Researcher: The target is the flavodoxin-like domain of rat methionine synthase reductase: FLLLYATQRGQAKAIAEEISEQALSHGFSADLHCVSESEKYDLKTETGPLVMVVSTTGTGDPPDTARKFVKEIHNKTLPTDFFAHLWYGLLGLGDSEYTYFCNGGKVIDKRLQELGAQHFYDTGHADDCVGLELVVEPWIDGLW

The starting design is a 92-residue minibinder: SEELERKLEKLIEEFMRNLEYIEDEEGLELIRELVEEGIKVVVEEGDEEKALNLKDEYIKRLKEEHNFLPSELENIEEMYEAFVKEVVKQAQ

Folding the sequences together gives this model.
């Protein structure tokens, strides 16, 4: 399966690496990339499930590494069935002390669904204020 | 107060920066108008519910006049609700 992370400070990357490691023990092979490495993956042709881990910056926007990805999927010329083949799970990271909790992941999640993509698993919203692991660990455990 | 004005200006900046993926400058100007009017209603009139209701006319205009995507409109609505609540908190 395809595993993408969008990180500003490395937290989303570390979580994605944990998912990749656990995937091996469950008999899966993760194709792990940063979302900025657009040459290494293609969502239009992806035949397997997508798993994304997306952090939110301290001010509530997507990480800088996701800027191009977010802009590309918000191109208004895209048809509403552009990702109809795509099944995905998204884990959003945020901090409830900030005004726009988990907005980095929410921006991506709403647009992917608008383009026809479907959740195979409920979106997770991890809160750094109380401890990311409180959501991250159960979310990963249920992924399999 | 001057401290409150700085905090509110920072909130506006953060709101608008979160929308940088939107390429419609005229639409972004309408959104800036909305957040600025919302601040005035909360700070000058003390009416949180009135400030929240301001979004209805602006969302309609963004959808009808600027072809904003439903996903963009949902994000703006959620962010505006959080924004107004934070303005109320800062004004206390």
């Amino acid at each position: 399966f395809l595993l993408l992370y969008a990180t500003q400070r490395g937290q989303a990357k570390a979580i994605a690496e944990e998912i990749s490691e656990q995937a091996l023990s469950h008999g899966f092979s993760a194709d792990l990339h940063c979302v900025s490495e657009s040459e290494k993956y293609d969502l239009k042709t992806e035949t397997g499930p997508l798993v994304m881990v997306v952090s939110t910056t301290g001010t509530g926007d997507p990480p800088d590494t996701a800027r191009k990805f977010v802009k590309e999927i918000h191109n208004k010329t895209l048809p509403t069935d552009f990702f109809a083949h795509l099944w995905y799970g998204l884990l959003g990271l945020g901090d409830s002390e900030y005004t726009y909790f988990c907005n980095g992941g929410k921006v991506i999640d709403k647009r992917l669904q608008e383009l026809g993509a479907q959740h195979f698993y409920d979106t997770g919203h991890a809160d750094d204020c109380v401890g990311l692991e409180l959501v991250v660990e159960p979310w990963i455990d249920g992924l399999w | 107060s001057e401290e409150l004005e700085r905090k509110l200006e920072k909130l506006i900046e953060e709101f608008m920066r979160n929308l940088e993926y939107i390429e419609d400058e005229e639409g972004l100007e309408l959104i800036r108008e909305l957040v600025e009017e919302g601040i005035k209603v909360v700070v000058e009139e003390g009416d949180e519910e009135k400030a929240l209701n301001l979004k209805d006319e602006y969302i309609k205009r963004l959808k009808e006049e600027h072809n904003f995507l439903p996903s963009e409109l949902e994000n703006i609505e959620e962010m505006y609700e959080a924004f107004v609540k934070e303005v109320v908190k800062q004004a206390q």

What does the site look like?

Modeller: The binder's first helix meets target loop residues T59 to D61, and its Y21 rests on target V70, H74 and V107. Its fourth helix and the preceding loop span target K76, Y100, K110 and E114. All structures and binding effects here are predictions, so experiments might show otherwise.

Researcher: Say whether L69T+M79L in the binder raises binding.

Modeller: It doesn't; predicted binding is flat. T69 trades leucine's contact with target R111 for a hydrogen bond to target E114, while L79 lies against target Y100 as methionine does. The start remains the working design.

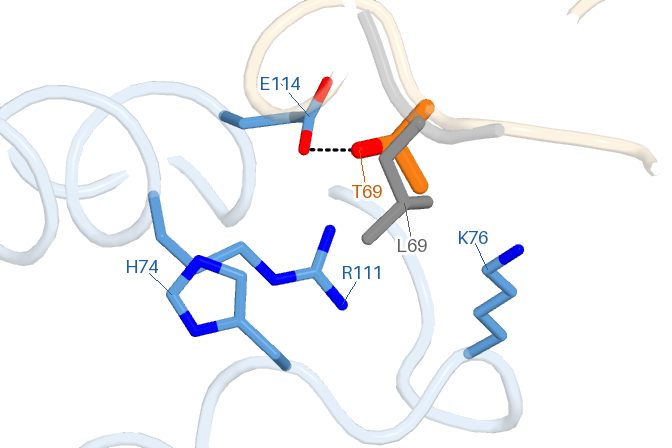
L69T near target K76, R111 and E114, with the old side chain gray, the new one orange and target residues blue. Only one of the repeated predictions is pictured each time, with dashes for its possible hydrogen bonds; the text goes by what most predictions agree on, which may be fewer bonds.

Researcher: Does the N18S+A82T mutant bind more tightly or more loosely?

Modeller: Neither; it is predicted to bind about as well. The short serine loses asparagine's hydrogen bonds to target N103 and the backbone of target T59 and D61. T82 adds contact with target T99, which may compensate.

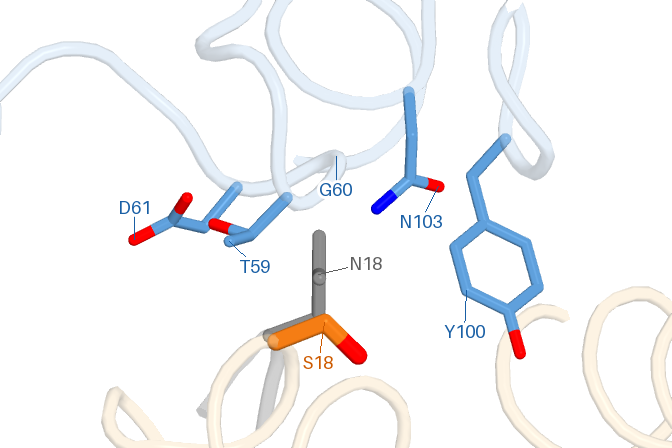
N18S beside target T59, G60, D61 and N103.

Researcher: Weaker or stronger: the binder with Y21V+S71I?

Modeller: Weaker, by prediction. Valine lacks the ring that covers target V70, H74 and V107, and isoleucine lacks serine's hydroxyl for bonding to target E114. Either loss could matter, but the mutant cannot be placed reliably.

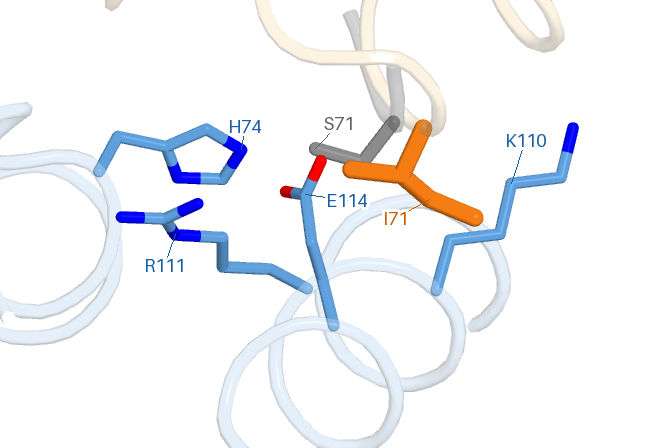
S71I near target K110, R111 and E114.

Researcher: Say whether N18L+E20F+N75Q raises binding.

Modeller: It does, by a large predicted margin, and becomes the working design. L18 exchanges hydrogen bonds for packing that extends to target Y100. F20 gives up a salt bridge to target R67, but removes a negative charge near target D61 and covers target P62, R67, V70 and K71. In the fourth helix, where N75 only grazes the surface, the longer Q75 hydrogen-bonds to target N103 and K110. Nonpolar burial and better reach may both contribute.

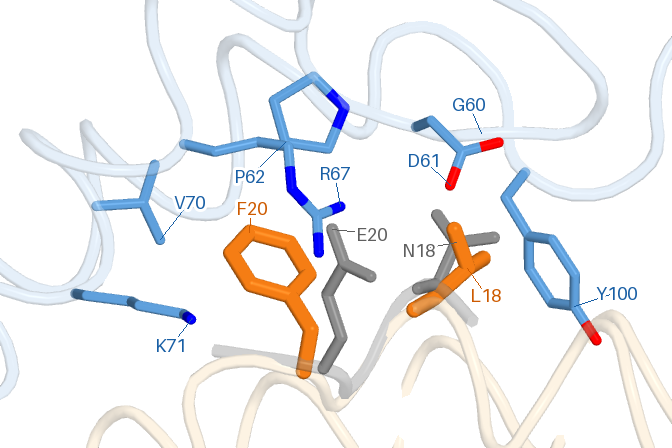
N18L+E20F among target D61, P62, R67, V70, K71 and Y100.

Researcher: Does L69P+P70K+Q75I+Q90L bind more tightly or more loosely than that working design?

Modeller: Neither; modelled binding is similar, so nothing carries forward. P69 loosens contact with target K76 and R111, and I75 replaces glutamine's hydrogen bonds with packing against target K106, V107 and K110. A backbone hydrogen bond from K70 to target E114 may offset this. Binder L90 makes no lasting contact.

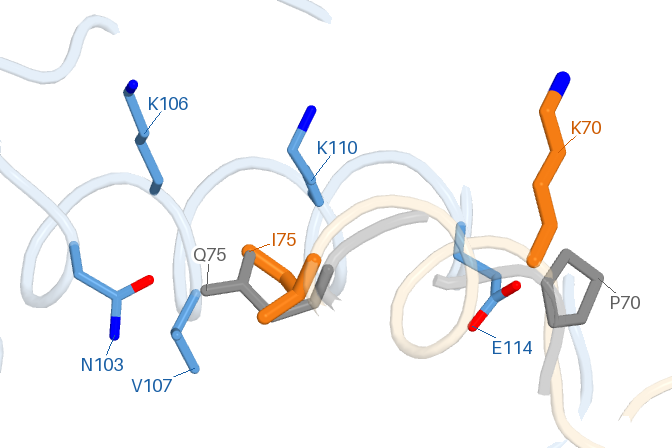
Q75I and P70K near target N103, K106, V107, K110 and E114.

Researcher: Weaker or stronger with L18N+V41A+E72W+Q75I?

Modeller: Weaker in the prediction. N18 regains its bonds to the target backbone but leaves target Y100, and I75 again forfeits glutamine's hydrogen bonds. W72 swaps a salt bridge to target K76 for contacts with target H74 and K76, while A41 is off the interface. No single substitution can be blamed.

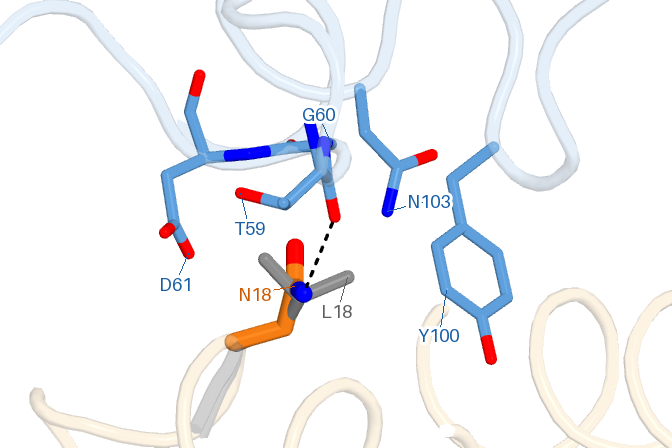
L18N beside target T59, G60, D61 and Y100.

Researcher: Say whether S1N+L18T+D56E+H66Y raises binding.

Modeller: It doesn't; it lowers predicted binding. T18 still touches target G60 but loses leucine's contacts with target D61 and Y100. The other new residues have no stable target contact, so the shorter side chain at 18 is the likeliest cause.

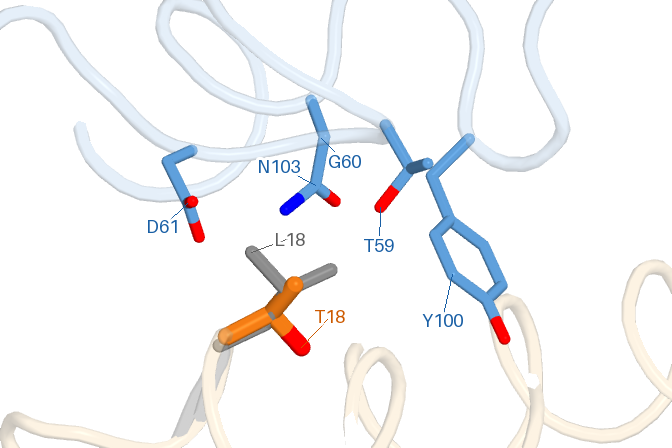
L18T beside target G60, D61 and Y100.

Researcher: Does P70K+E72Y+M79L bind more tightly or more loosely?

Modeller: Far more loosely, as modelled. These fourth-helix positions face target E114, K76 and Y100 in the working design, and tyrosine cannot keep E72's salt bridge. With no dependable structure for the mutant, the size of the drop is unexplained.

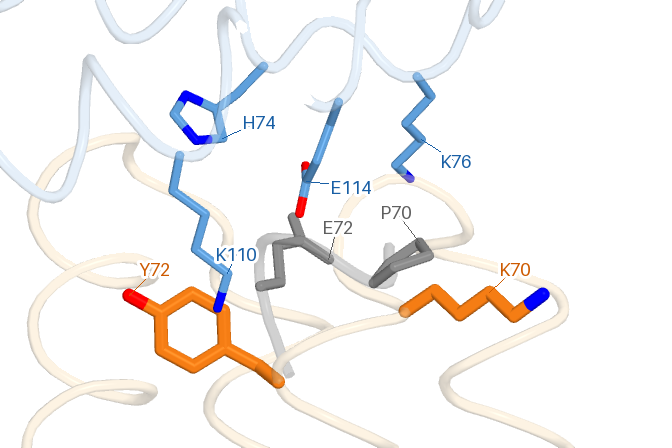
E72Y and P70K near target H74, K76, K110 and E114.

Researcher: Weaker or stronger with E72Y+M79L+E86K?

Modeller: Weaker, the prediction says. Y72 hydrogen-bonds to the backbone of target H74, but the salt bridge goes, and binder P70 and S71 lose packing against target E114. L79 stays on target Y100, and K86 only skims target T99. A bulky ring may unsettle the start of this helix.

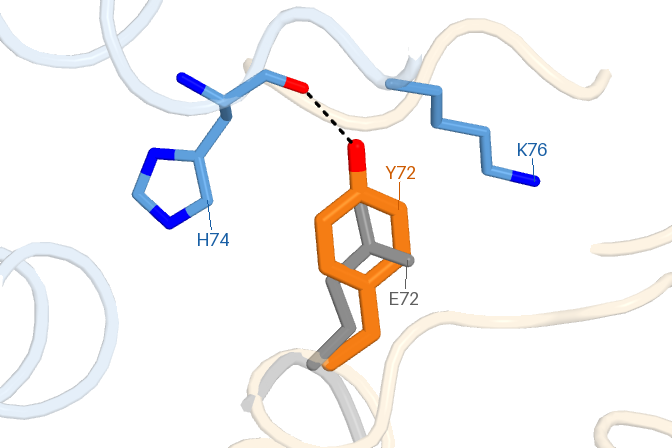
E72Y beside target H74 and K76.

Researcher: Say whether N67G+L69P raises binding.

Modeller: It does, slightly, in the prediction, and both substitutions join the working design. The binder loop loses its backbone hydrogen bond to target K76 and most of leucine's packing, while binder S71 and E72 gain contact with target R111 and H74. Perhaps the altered loop lets the adjoining helix settle differently.

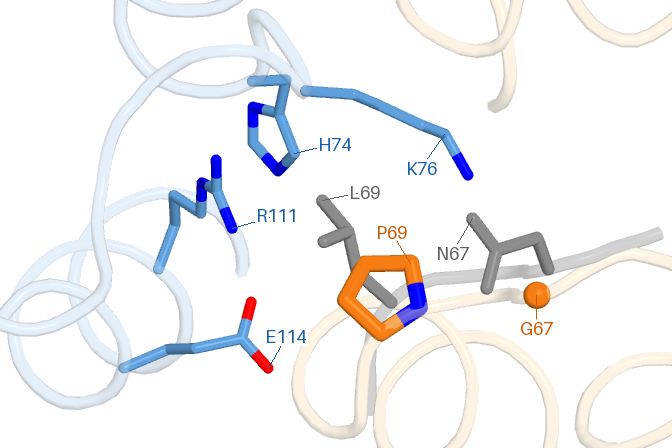
N67G+L69P near target H74, K76, R111 and E114.

Researcher: Does P69L+Q75I bind more tightly or more loosely than that?

Modeller: More loosely, by prediction. L69 recovers its packing against target K76 and R111, but I75 cannot hydrogen-bond to target N103 and K110. Those bonds plausibly matter, although the proline is lost too, and Q75I is tolerated in one earlier combination.

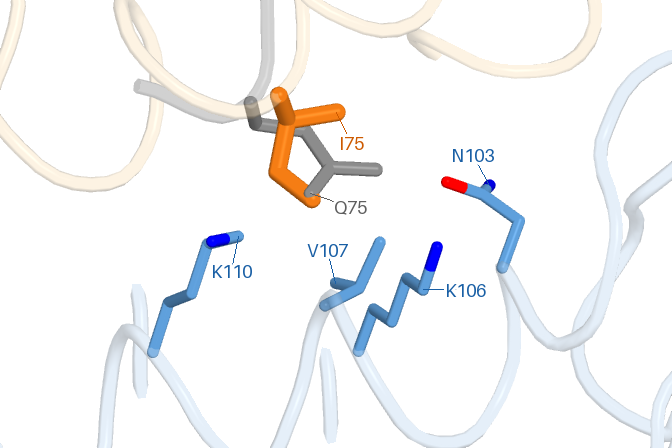
Q75I among target N103, K106, V107 and K110.

Researcher: Weaker or stronger with S1G+D47N+G67N+M79L?

Modeller: Stronger, as computed, making this the working design. L79 takes over methionine's contact with target Y100, and binder E86 now meets target T99. N67 only brushes target K76, while G1 and N47 make no lasting contact. Leucine may fit the ring well here, but M79L also appears in mutants with flat or lower predicted binding, so the contacts leave the gain largely unexplained.

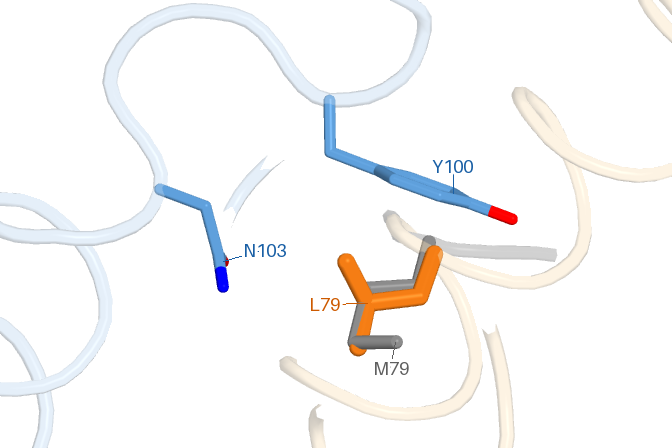
M79L beside target Y100 and N103.

Researcher: Say whether L18Y+F20Y+L79I raises binding.

Modeller: It doesn't; predicted binding falls steeply. Both binder leucines touch target Y100 in the working design, and F20 lies against target P62 and V70. Extra bulk, a hydroxyl and altered branching could each spoil that fit, but there is no trustworthy pose to show it.

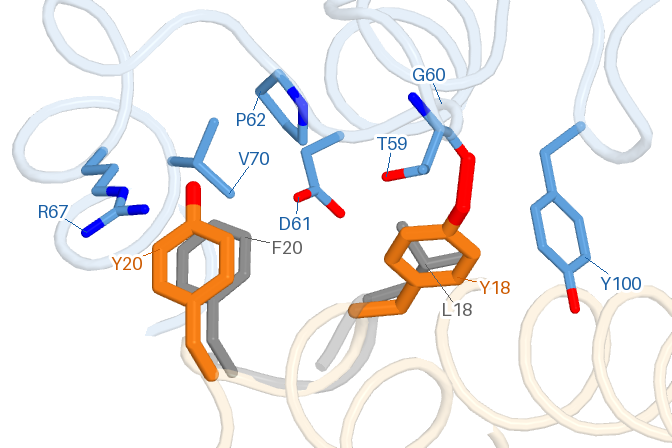
L18Y and F20Y near target G60, D61, P62, V70 and Y100.

Researcher: Does R6K+P70K+L79Q bind more tightly or more loosely?

Modeller: Neither; expected binding is about equal, and the working design stands. Q79 still lies against target Y100, suggesting that leucine is not essential. K70 gains a backbone hydrogen bond to target E114, binder A82 and E86 leave target T99, and K6 is off the interface.

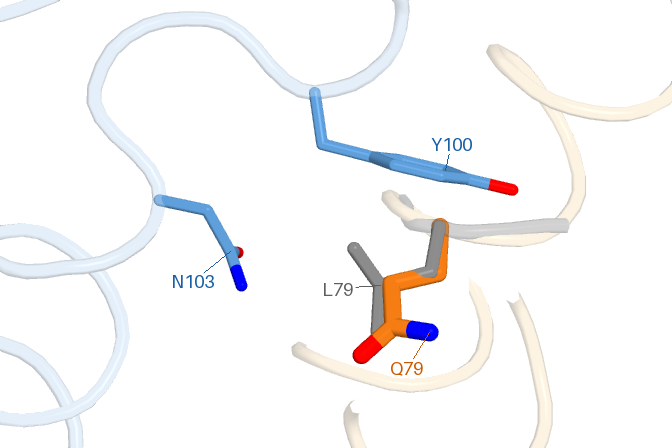
L79Q beside target Y100 and N103.

Researcher: Which design is best overall?

Modeller: The one carrying S1G+N18L+E20F+D47N+L69P+N75Q+M79L. It is predicted to bind far better than the start, with moderate confidence in its interface: GEELERKLEKLIEEFMRLLFYIEDEEGLELIRELVEEGIKVVVEEGNEEKALNLKDEYIKRLKEEHNFPPSELEQIEELYEAFVKEVVKQAQ

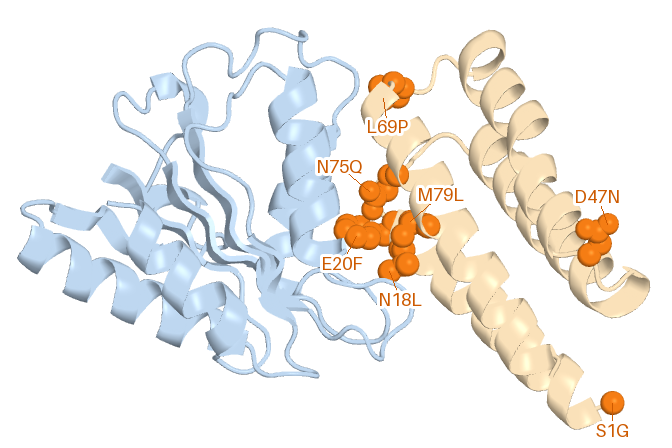
The final complex, with the target pale blue, the binder pale orange and side chains that differ from the start as orange spheres.

Researcher: What does this target want from a binder?

Modeller: The predictions favor leucine at 18 against target G60, D61 and Y100, phenylalanine at 20 against target P62 and V70, and glutamine at 75 bonding to target N103 and K110, though these three arrive together. Binder Y21 extends the aromatic cover to target H74 and V107, S71 offers a hydroxyl to target E114, and E78 pairs with target K106 and K110. Position 79 suits leucine, methionine or glutamine against target Y100.

The predictions generally disfavor smaller polar residues or tyrosine in place of L18, aromatics at 72, and losing Y21 and S71 together. Each of those warnings rests on mutants with several substitutions.